The starting design was a 63-residue minibinder directed at a PAAR domain-containing protein from Pseudomonas. All structures and binding outcomes described here were computed, and none was measured.

Target sequence: MNELLLSPYTNEVSAEYLRHLDDLYLEQRQLDGYSKEVVAWINRQKAHVQAHPPIAIYRVATEGSQTRNGGTIQQVSSSLTFTLDNGWKVRAAQKGDQVVYADGTTARIITAAGEANSNIALVGSRLSNGDEIINTLQRRFLIIVREGVPMAEDFLPALRLADVHRLHSNAMKENIQ

Starting binder sequence: KNKEIDINEKGDKPKIDLEKYLNPDDPKERTLIKLYERYYKGLIKGDDVLQMVAMYILKKINQ

Backbone model:
Amino acid sequence: MNELLLSPYTNEVSAEYLRHLDDLYLEQRQLDGYSKEVVAWINRQKAHVQAHPPIAIYRVATEGSQTRNGGTIQQVSSSLTFTLDNGWKVRAAQKGDQVVYADGTTARIITAAGEANSNIALVGSRLSNGDEIINTLQRRFLIIVREGVPMAEDFLPALRLADVHRLHSNAMKENIQ
Amino acid sequence: KNKEIDINEKGDKPKIDLEKYLNPDDPKERTLIKLYERYYKGLIKGDDVLQMVAMYILKKINQ
């Protein structure tokens, strides 16, 4: 992988970034010309996101995502691809996909977004050897953690309140750049 | 390998063949089609519409 040419993305985001995740639903808009079905859907989303503001994110992991202990996701077969700014195409990773290390050893992705999200792998997914995915090459696709909304039982380990506070603190520091 | 969903990070919108995967007679899927069409035409901004449609189709084809 030619990592020097890519800008990896993490789950560390600013409070400002979190505040703007729901702009589609929270901004006042004219909905003239939308069907009643679309208007009703938008209003349901607006009520949901007003009650449950974002507190953290998990980005979708890809080919070329790196792990804490120096692995790289290499063997993926999902039907979801991202065309990067440099024109390269990388696939989204899933539970069971392979991570490869410089010494030729391997591990498997063993935690993910859950069945409801096609077991898509995330930044923060754990590996069979205890390692963890720490970044990704795509920025657009992510899972939002919301205050008061429990994650599914088969989502990564449940986010605890203490972990939420730590993630917010790190995101503020990273945003100063 | 049949269809792949390609998300362009540079802002080009993916050409998703919605008619292949979504049924306009289903109210939920009709809403997704209508939201995606407005997103695709630039009438609404929101990568979450793109993501929601793409992830819905991914789940449907994995059944």

The binder's first strand paired with the target's backbone from S79 to T83, laying binder I5 and I7 against target L80, with I7 also reaching F82 and F141. Its second helix covered target F141 using L50, Q51, A54 and M55, while its first helix leaned on target Y34, V38 and W41. Each round made substitutions in the binder and was compared with the baseline, the best design up to that point.

## Round 1: E9Q, M52E, I61S

With E9Q, M52E and I61S introduced, predicted affinity fell sharply. Binder E9, just past the strand, had hydrogen-bonded to the backbone of target T83 and R139. In the second helix, M52 had rested on target W41, and I61 had grazed target S79. The variant could not be placed reliably. Putting a charge against tryptophan may have been costly, but the substitutions could not be judged separately.

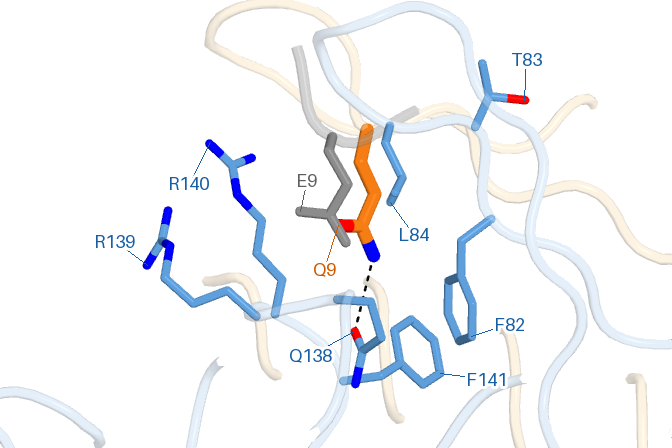
E9Q near target T83, R139 and R140, with the old side chain gray, the new one orange and target residues blue. Here and below, any dashes link polar atoms that lie close in one sampled model; the text counts only contacts that most of the models share.

## Round 2: Q51S

For the complex, Q51S was predicted to be strongly affinity-reducing. From the second helix, binder Q51 had lain against target F141 and hydrogen-bonded to the backbone of target L142. No dependable pose emerged with serine, which was presumably too short for either job.

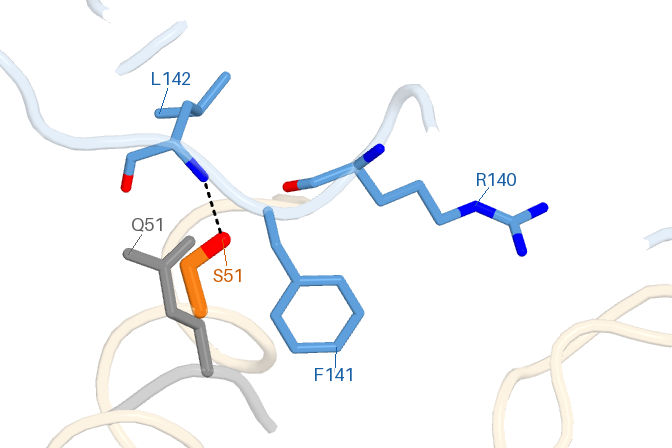
Q51S beside target R140, F141 and L142.

## Round 3: Q51M

Carrying Q51M, the design was predicted to be a weaker binder than the baseline. Methionine kept the contact with target F141 and reached target V60 and I143, but lost the hydrogen bond to L142. Binder I5 and D6 also lost hydrogen bonds along the strand. Extra nonpolar contact apparently did not replace the glutamine amide.

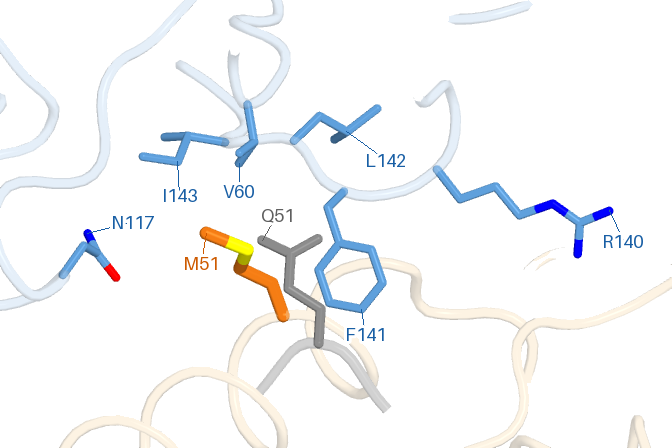
Q51M among target V60, F141, L142 and I143.

## Round 4: Q51E

Under Q51E, predicted binding was far worse, and the binder found no convincing pose. Glutamate has nearly the shape of glutamine, but it is charged and cannot donate a hydrogen bond to a backbone carbonyl. The variants at this position together suggested a need for a long, neutral side chain with a donor at its tip.

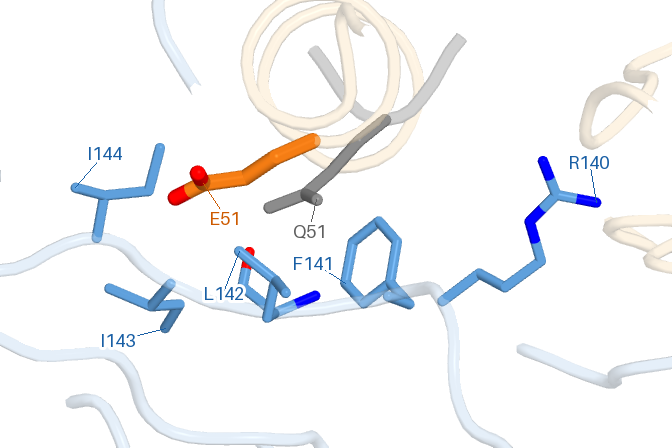
Q51E near target F141, L142 and I143.

## Round 5: N8D

With N8D introduced, predicted affinity rose. Binder N8, at the end of the strand, had made a backbone hydrogen bond to target R140, whereas aspartate only brushed target T83. The gains lay elsewhere: binder K13 met target Y25, D48 formed a salt bridge with target R146, and Q51 reached target I143. The benefit therefore seemed indirect. N8D entered the baseline.

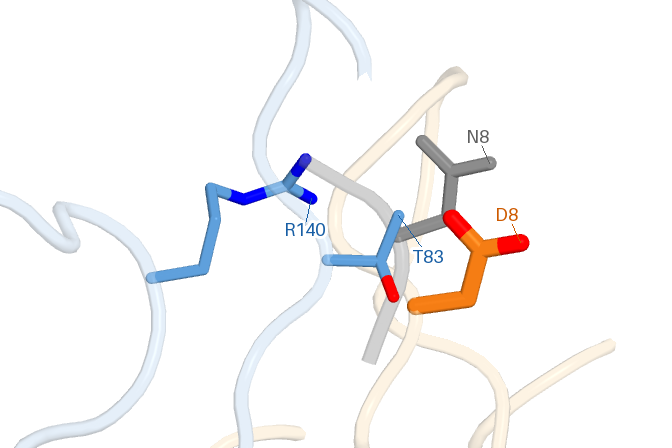
N8D with target T83 and R140.

## Round 6: D6L, K41V, D47V

The combination of D6L, K41V and D47V was predicted to reduce affinity greatly. Binder D6 had hydrogen-bonded to target T81 and T83, loop residue D47 had lain against target L142 and I144, and K41 had no consistent partner. The variant gave no trustworthy pose. Leucine's inability to hydrogen-bond with the threonine hydroxyls was one possible cause.

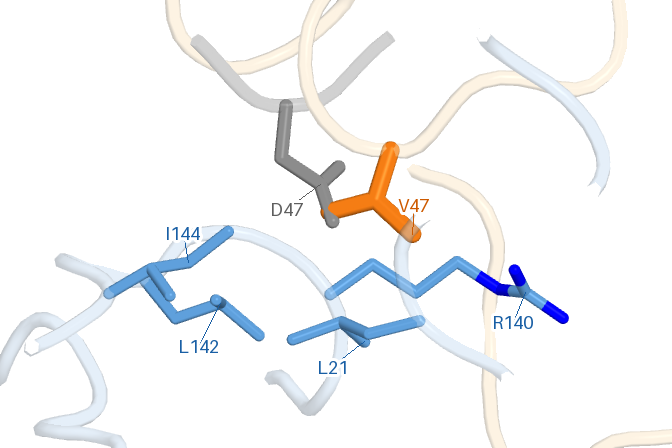
D47V near target R140, L142 and I144.

## Round 7: I5T, K13W, I44V

Carrying I5T, K13W and I44V, the design was expected to bind far more weakly than the baseline. Binder I5 had covered target L80 within the strand pairing, while loop residues K13 and I44 had touched target Y25 and I42, respectively. No reliable complex was obtained. A polar threonine against leucine or a bulky tryptophan in the loop could have been responsible.

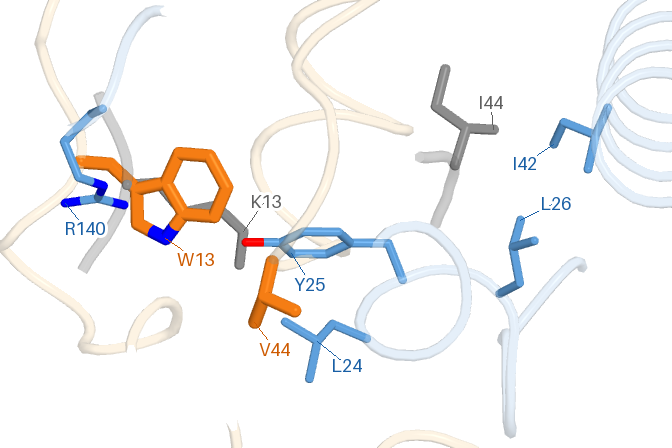
K13W and I44V near target Y25 and I42, with the variant laid onto the earlier pose.

## Round 8: L43R

Under L43R, predicted binding was essentially unaffected. Binder L43, in the loop between the helices, had rested on target Y34, and arginine merely skimmed target R29. Binder K13 left target Y25, while K34 gained target V38 and I44 gained target L24. These small exchanges may have balanced out, and the baseline kept leucine.

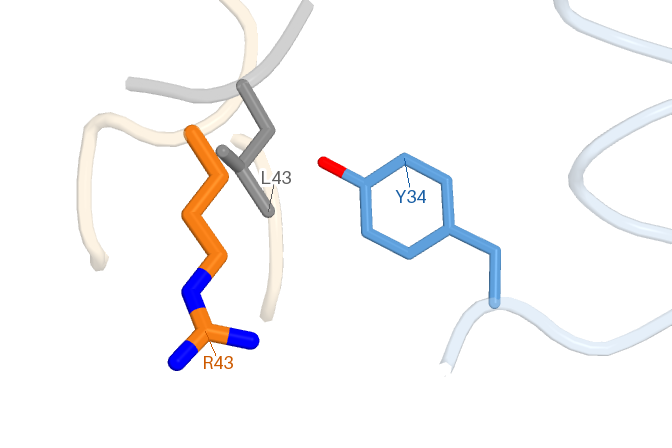
L43R beside target Y34, with the old binder laid onto the new pose.

## Round 9: R38E

With R38E introduced, predicted affinity fell. Both side chains, projecting from the first helix, touched target V38, so the local packing did not explain the loss. Farther away, binder E9 gained contacts, but D6 lost its hydrogen bond to the backbone of target T83, G11 lost its bond to target R140, and K13 left target Y25. The charge reversal may have altered how the binder sat.

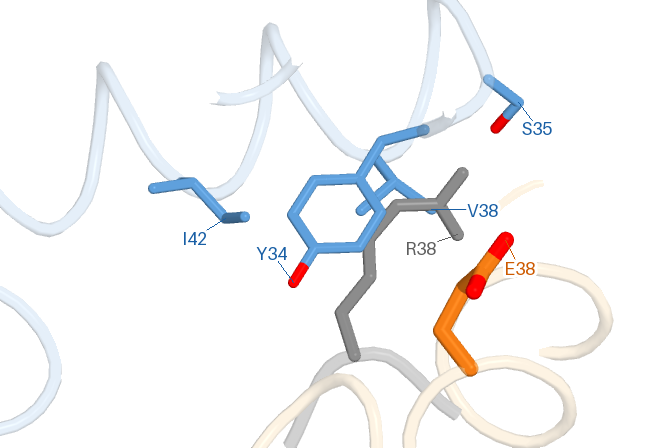
R38E near target Y34, S35 and V38.

## Round 10: K3L, D48Y, L50I

Together, K3L, D48Y and L50I were predicted to be strongly affinity-reducing. The strand slipped out of register: binder L3 took over the place of I5 at target S79, L80 and T81, pushing I5 along to target F82 and T83. Binder Y48 lacked the salt bridge to target R146, and I50 hardly reached target F141, which L50 had covered. A new hydrophobic residue ahead of the strand may have encouraged the alternative pairing.

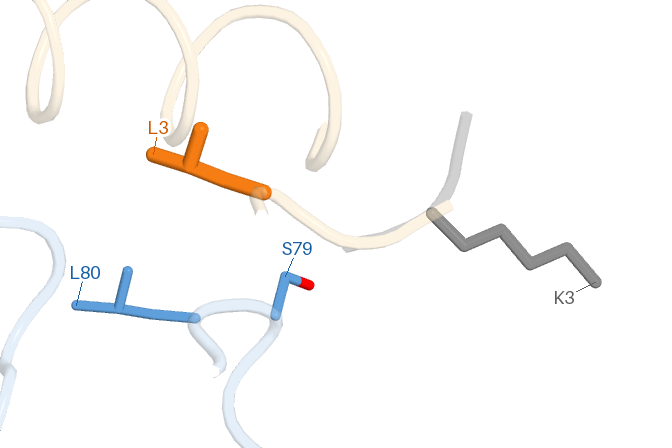
K3L beside target S79 and L80, with the old binder laid onto the new pose.

## Round 11: I7S

Carrying I7S, the design was predicted to be a much weaker binder than the baseline. Binder I7 had nestled among target L80, F82 and F141 while its backbone paired with target T81 and T83. With serine, no credible pose remained. Serine can make the same backbone bonds, so the missing hydrophobic bulk was the likely cause.

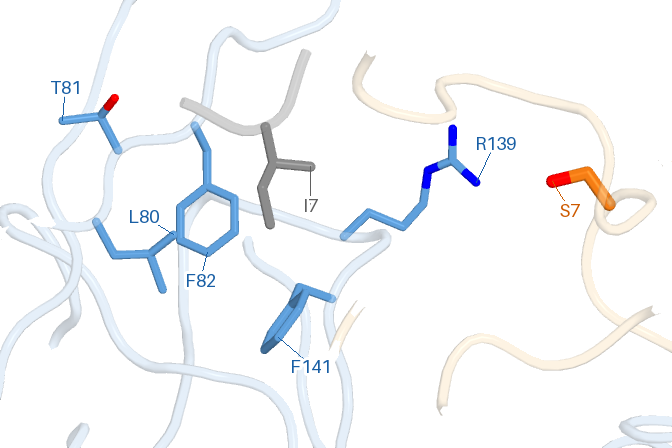
I7S among target L80, F82 and F141, with the variant laid onto the earlier pose.

## Round 12: I5V, R38F, D48N

Under I5V, R38F and D48N, predicted binding was about the same. Binder V5 preserved the strand pairing and the contact with target L80, as suits another nonpolar, beta-branched residue. Binder F38 touched target Y34 as well as V38, while N48 gave up the salt bridge to target R146. Gains and losses could have cancelled, and none of these substitutions was kept.

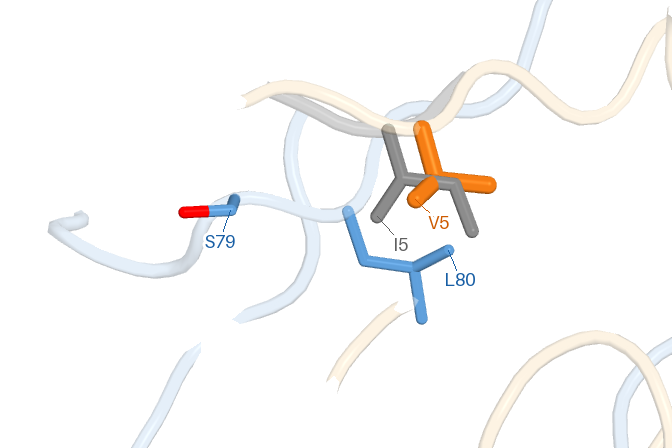
I5V against target S79 and L80.

## Round 13: I7V, K10Q, G11Y

With I7V, K10Q and G11Y introduced, predicted affinity dropped steeply. Binder V7 had no lasting target contact, Q10 left target D85, and Y11 lost the backbone bond that glycine had made to target R140. The pose moved, with binder P14 and K15 now occupying target F82 and T83. A smaller strand anchor or a less flexible loop could each have promoted this rearrangement.

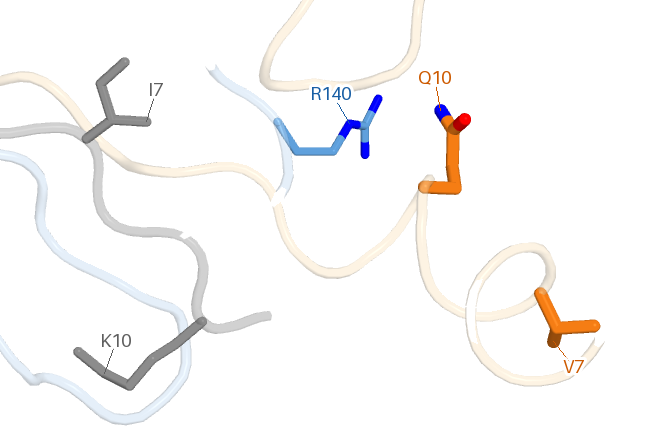
I7V and K10Q with target R140, the old binder laid onto the new pose.

## Round 14: K13S

For the complex, K13S was predicted to be a severely affinity-reducing substitution. Binder K13 had lain against target Y25, whereas serine held no partner. Hydrogen bonds from binder D6, E9 and Q51 to target T83, R139 and N117, respectively, also disappeared. Since the Y25 contact had been lost without harm in rounds 8 and 12, it could not alone explain so large a decline.

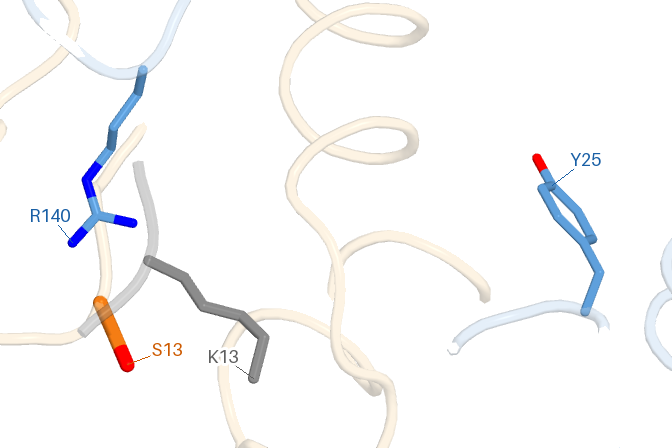
K13S near target Y25 and R140.

## Round 15: K45P

Carrying K45P, the design was predicted to be a stronger binder than the baseline. Binder K45, between the helices, had touched target D22 and V49 but sat near the like charge of target R146. Proline settled against target D22, L24 and Y25. Relief of repulsion and a stiffer loop plausibly outweighed the loss of a backbone bond at binder I5 and of the contact between binder K13 and target Y25. K45P joined N8D in the baseline.

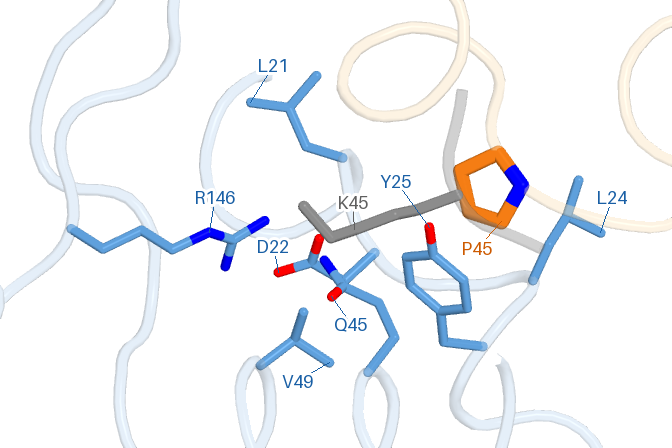
K45P among target D22, L24, Y25 and R146.

## Round 16: R38Y, P45E, M55L

Under R38Y, P45E and M55L, predicted binding was worse. Binder Y38 added contact with target V38 and a hydrogen bond to the backbone of target S35. However, E45 kept only target L24 of proline's partners, and L55 traded target N117 and F141 for S118 and I120. Losing either the proline or the cover over F141 may have outweighed the additions.

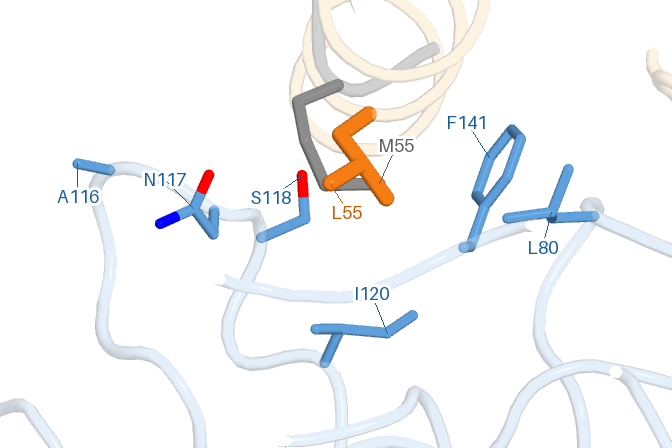
M55L near target N117, S118, I120 and F141.

## Round 17: L35V, I44V, D48I

With L35V, I44V and D48I introduced, predicted affinity rose. Binder V35, in the first helix, kept target W41 but released V38. Binder V44 touched target W41, I42 and Q45, where isoleucine had reached only I42. Binder I48 had no regular partner, losing both the salt bridge to target R146 and the repulsion from target D22. Binder K13 also returned to target Y25. The smaller side chains may have let the loop seat more closely, though no substitution could be credited alone. All three were carried forward.

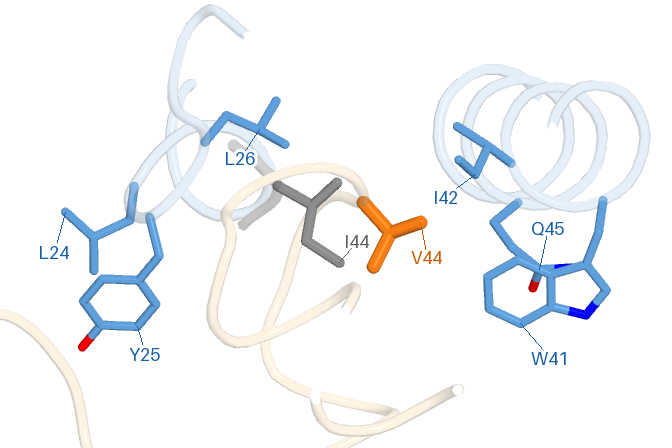
I44V against target W41, I42 and Q45.

## Round 18: R38A, L43K, P45K

The set of R38A, L43K and P45K was predicted to be affinity-reducing. Binder A38 touched target Y34 in place of V38 and W41. Binder K43 kept target Y34 but lost R29 and I42, and K45 exchanged target D22, K46 and V49 for D23. Binder K13 lost its hold on target Y25 and E27. The decline fitted the earlier preference for proline over lysine, although the other substitutions may have contributed.

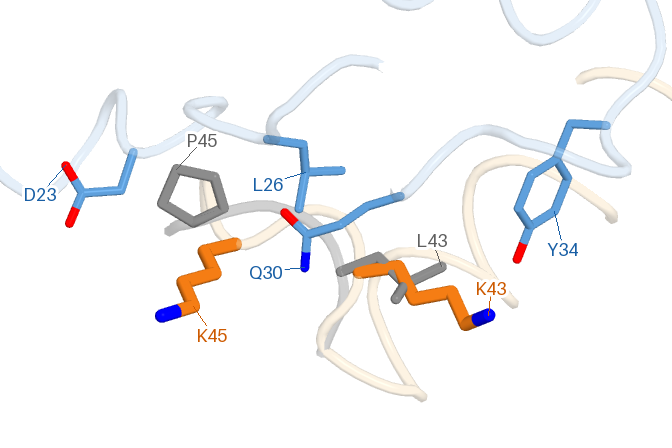
L43K and P45K near target D23 and Y34, with the old binder laid onto the new pose.

## Round 19: Y40W

Carrying Y40W, the design was predicted to bind no differently from the baseline. Binder Y40, in the first helix, had only grazed target E27, and tryptophan found no stable partner. Binder K10 gained contact with target T83, while K13 lost its hydrogen bond to target Y25. The position appeared peripheral, and tyrosine stayed.

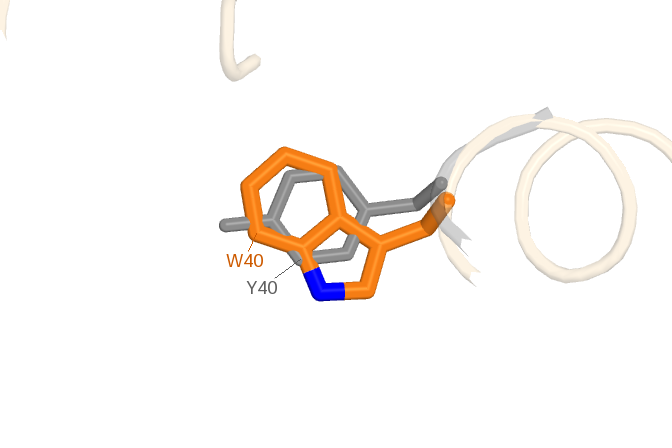
Y40W, with no target residue close enough to be drawn.

## The final design and the target's preferences

The best design came from round 17 and carried N8D, L35V, I44V, K45P and D48I. It was predicted to bind far better than the starting design, through a confidently modelled interface.

Final binder sequence: KNKEIDIDEKGDKPKIDLEKYLNPDDPKERTLIKVYERYYKGLVPGDIVLQMVAMYILKKINQ

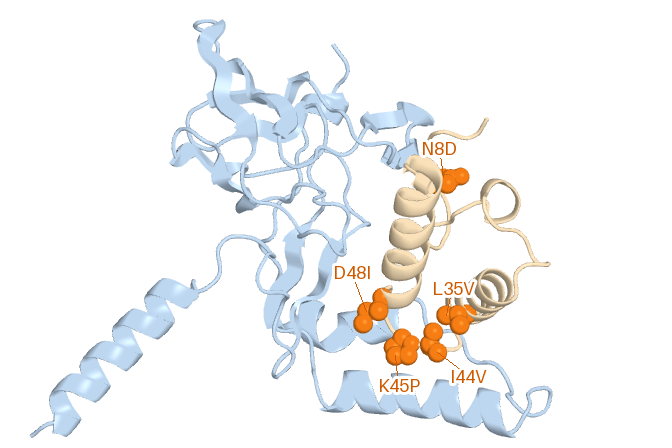
The final complex, with the target pale blue, the binder pale orange and side chains that differ from the start shown as orange spheres.

The predictions favored a binder strand paired in register with target S79 to T83. Its best-supported arrangement had isoleucine, or possibly valine, at position 5, aspartate at 6 facing the target threonines, isoleucine at 7 against target L80, F82 and F141, and aspartate at 8. In the second helix, they favored glutamine at 51, which in the final complex lay on target F141 and hydrogen-bonded to target N117, with binder L50, A54 and M55 completing the cover over F141.

Around the target's Y25 and its W41 helix, the predictions favored lysine at binder position 13, proline at 45, and valines at 35 and 44 combined with an uncharged isoleucine at 48. Arginine at 38 was preferred to glutamate, while positions 40 and 43 tolerated the single substitutions tried. The clearest things to avoid were serine at 7, 13 or 51, acidic residues at 38 or 51, and combinations that displaced the strand from its pairing.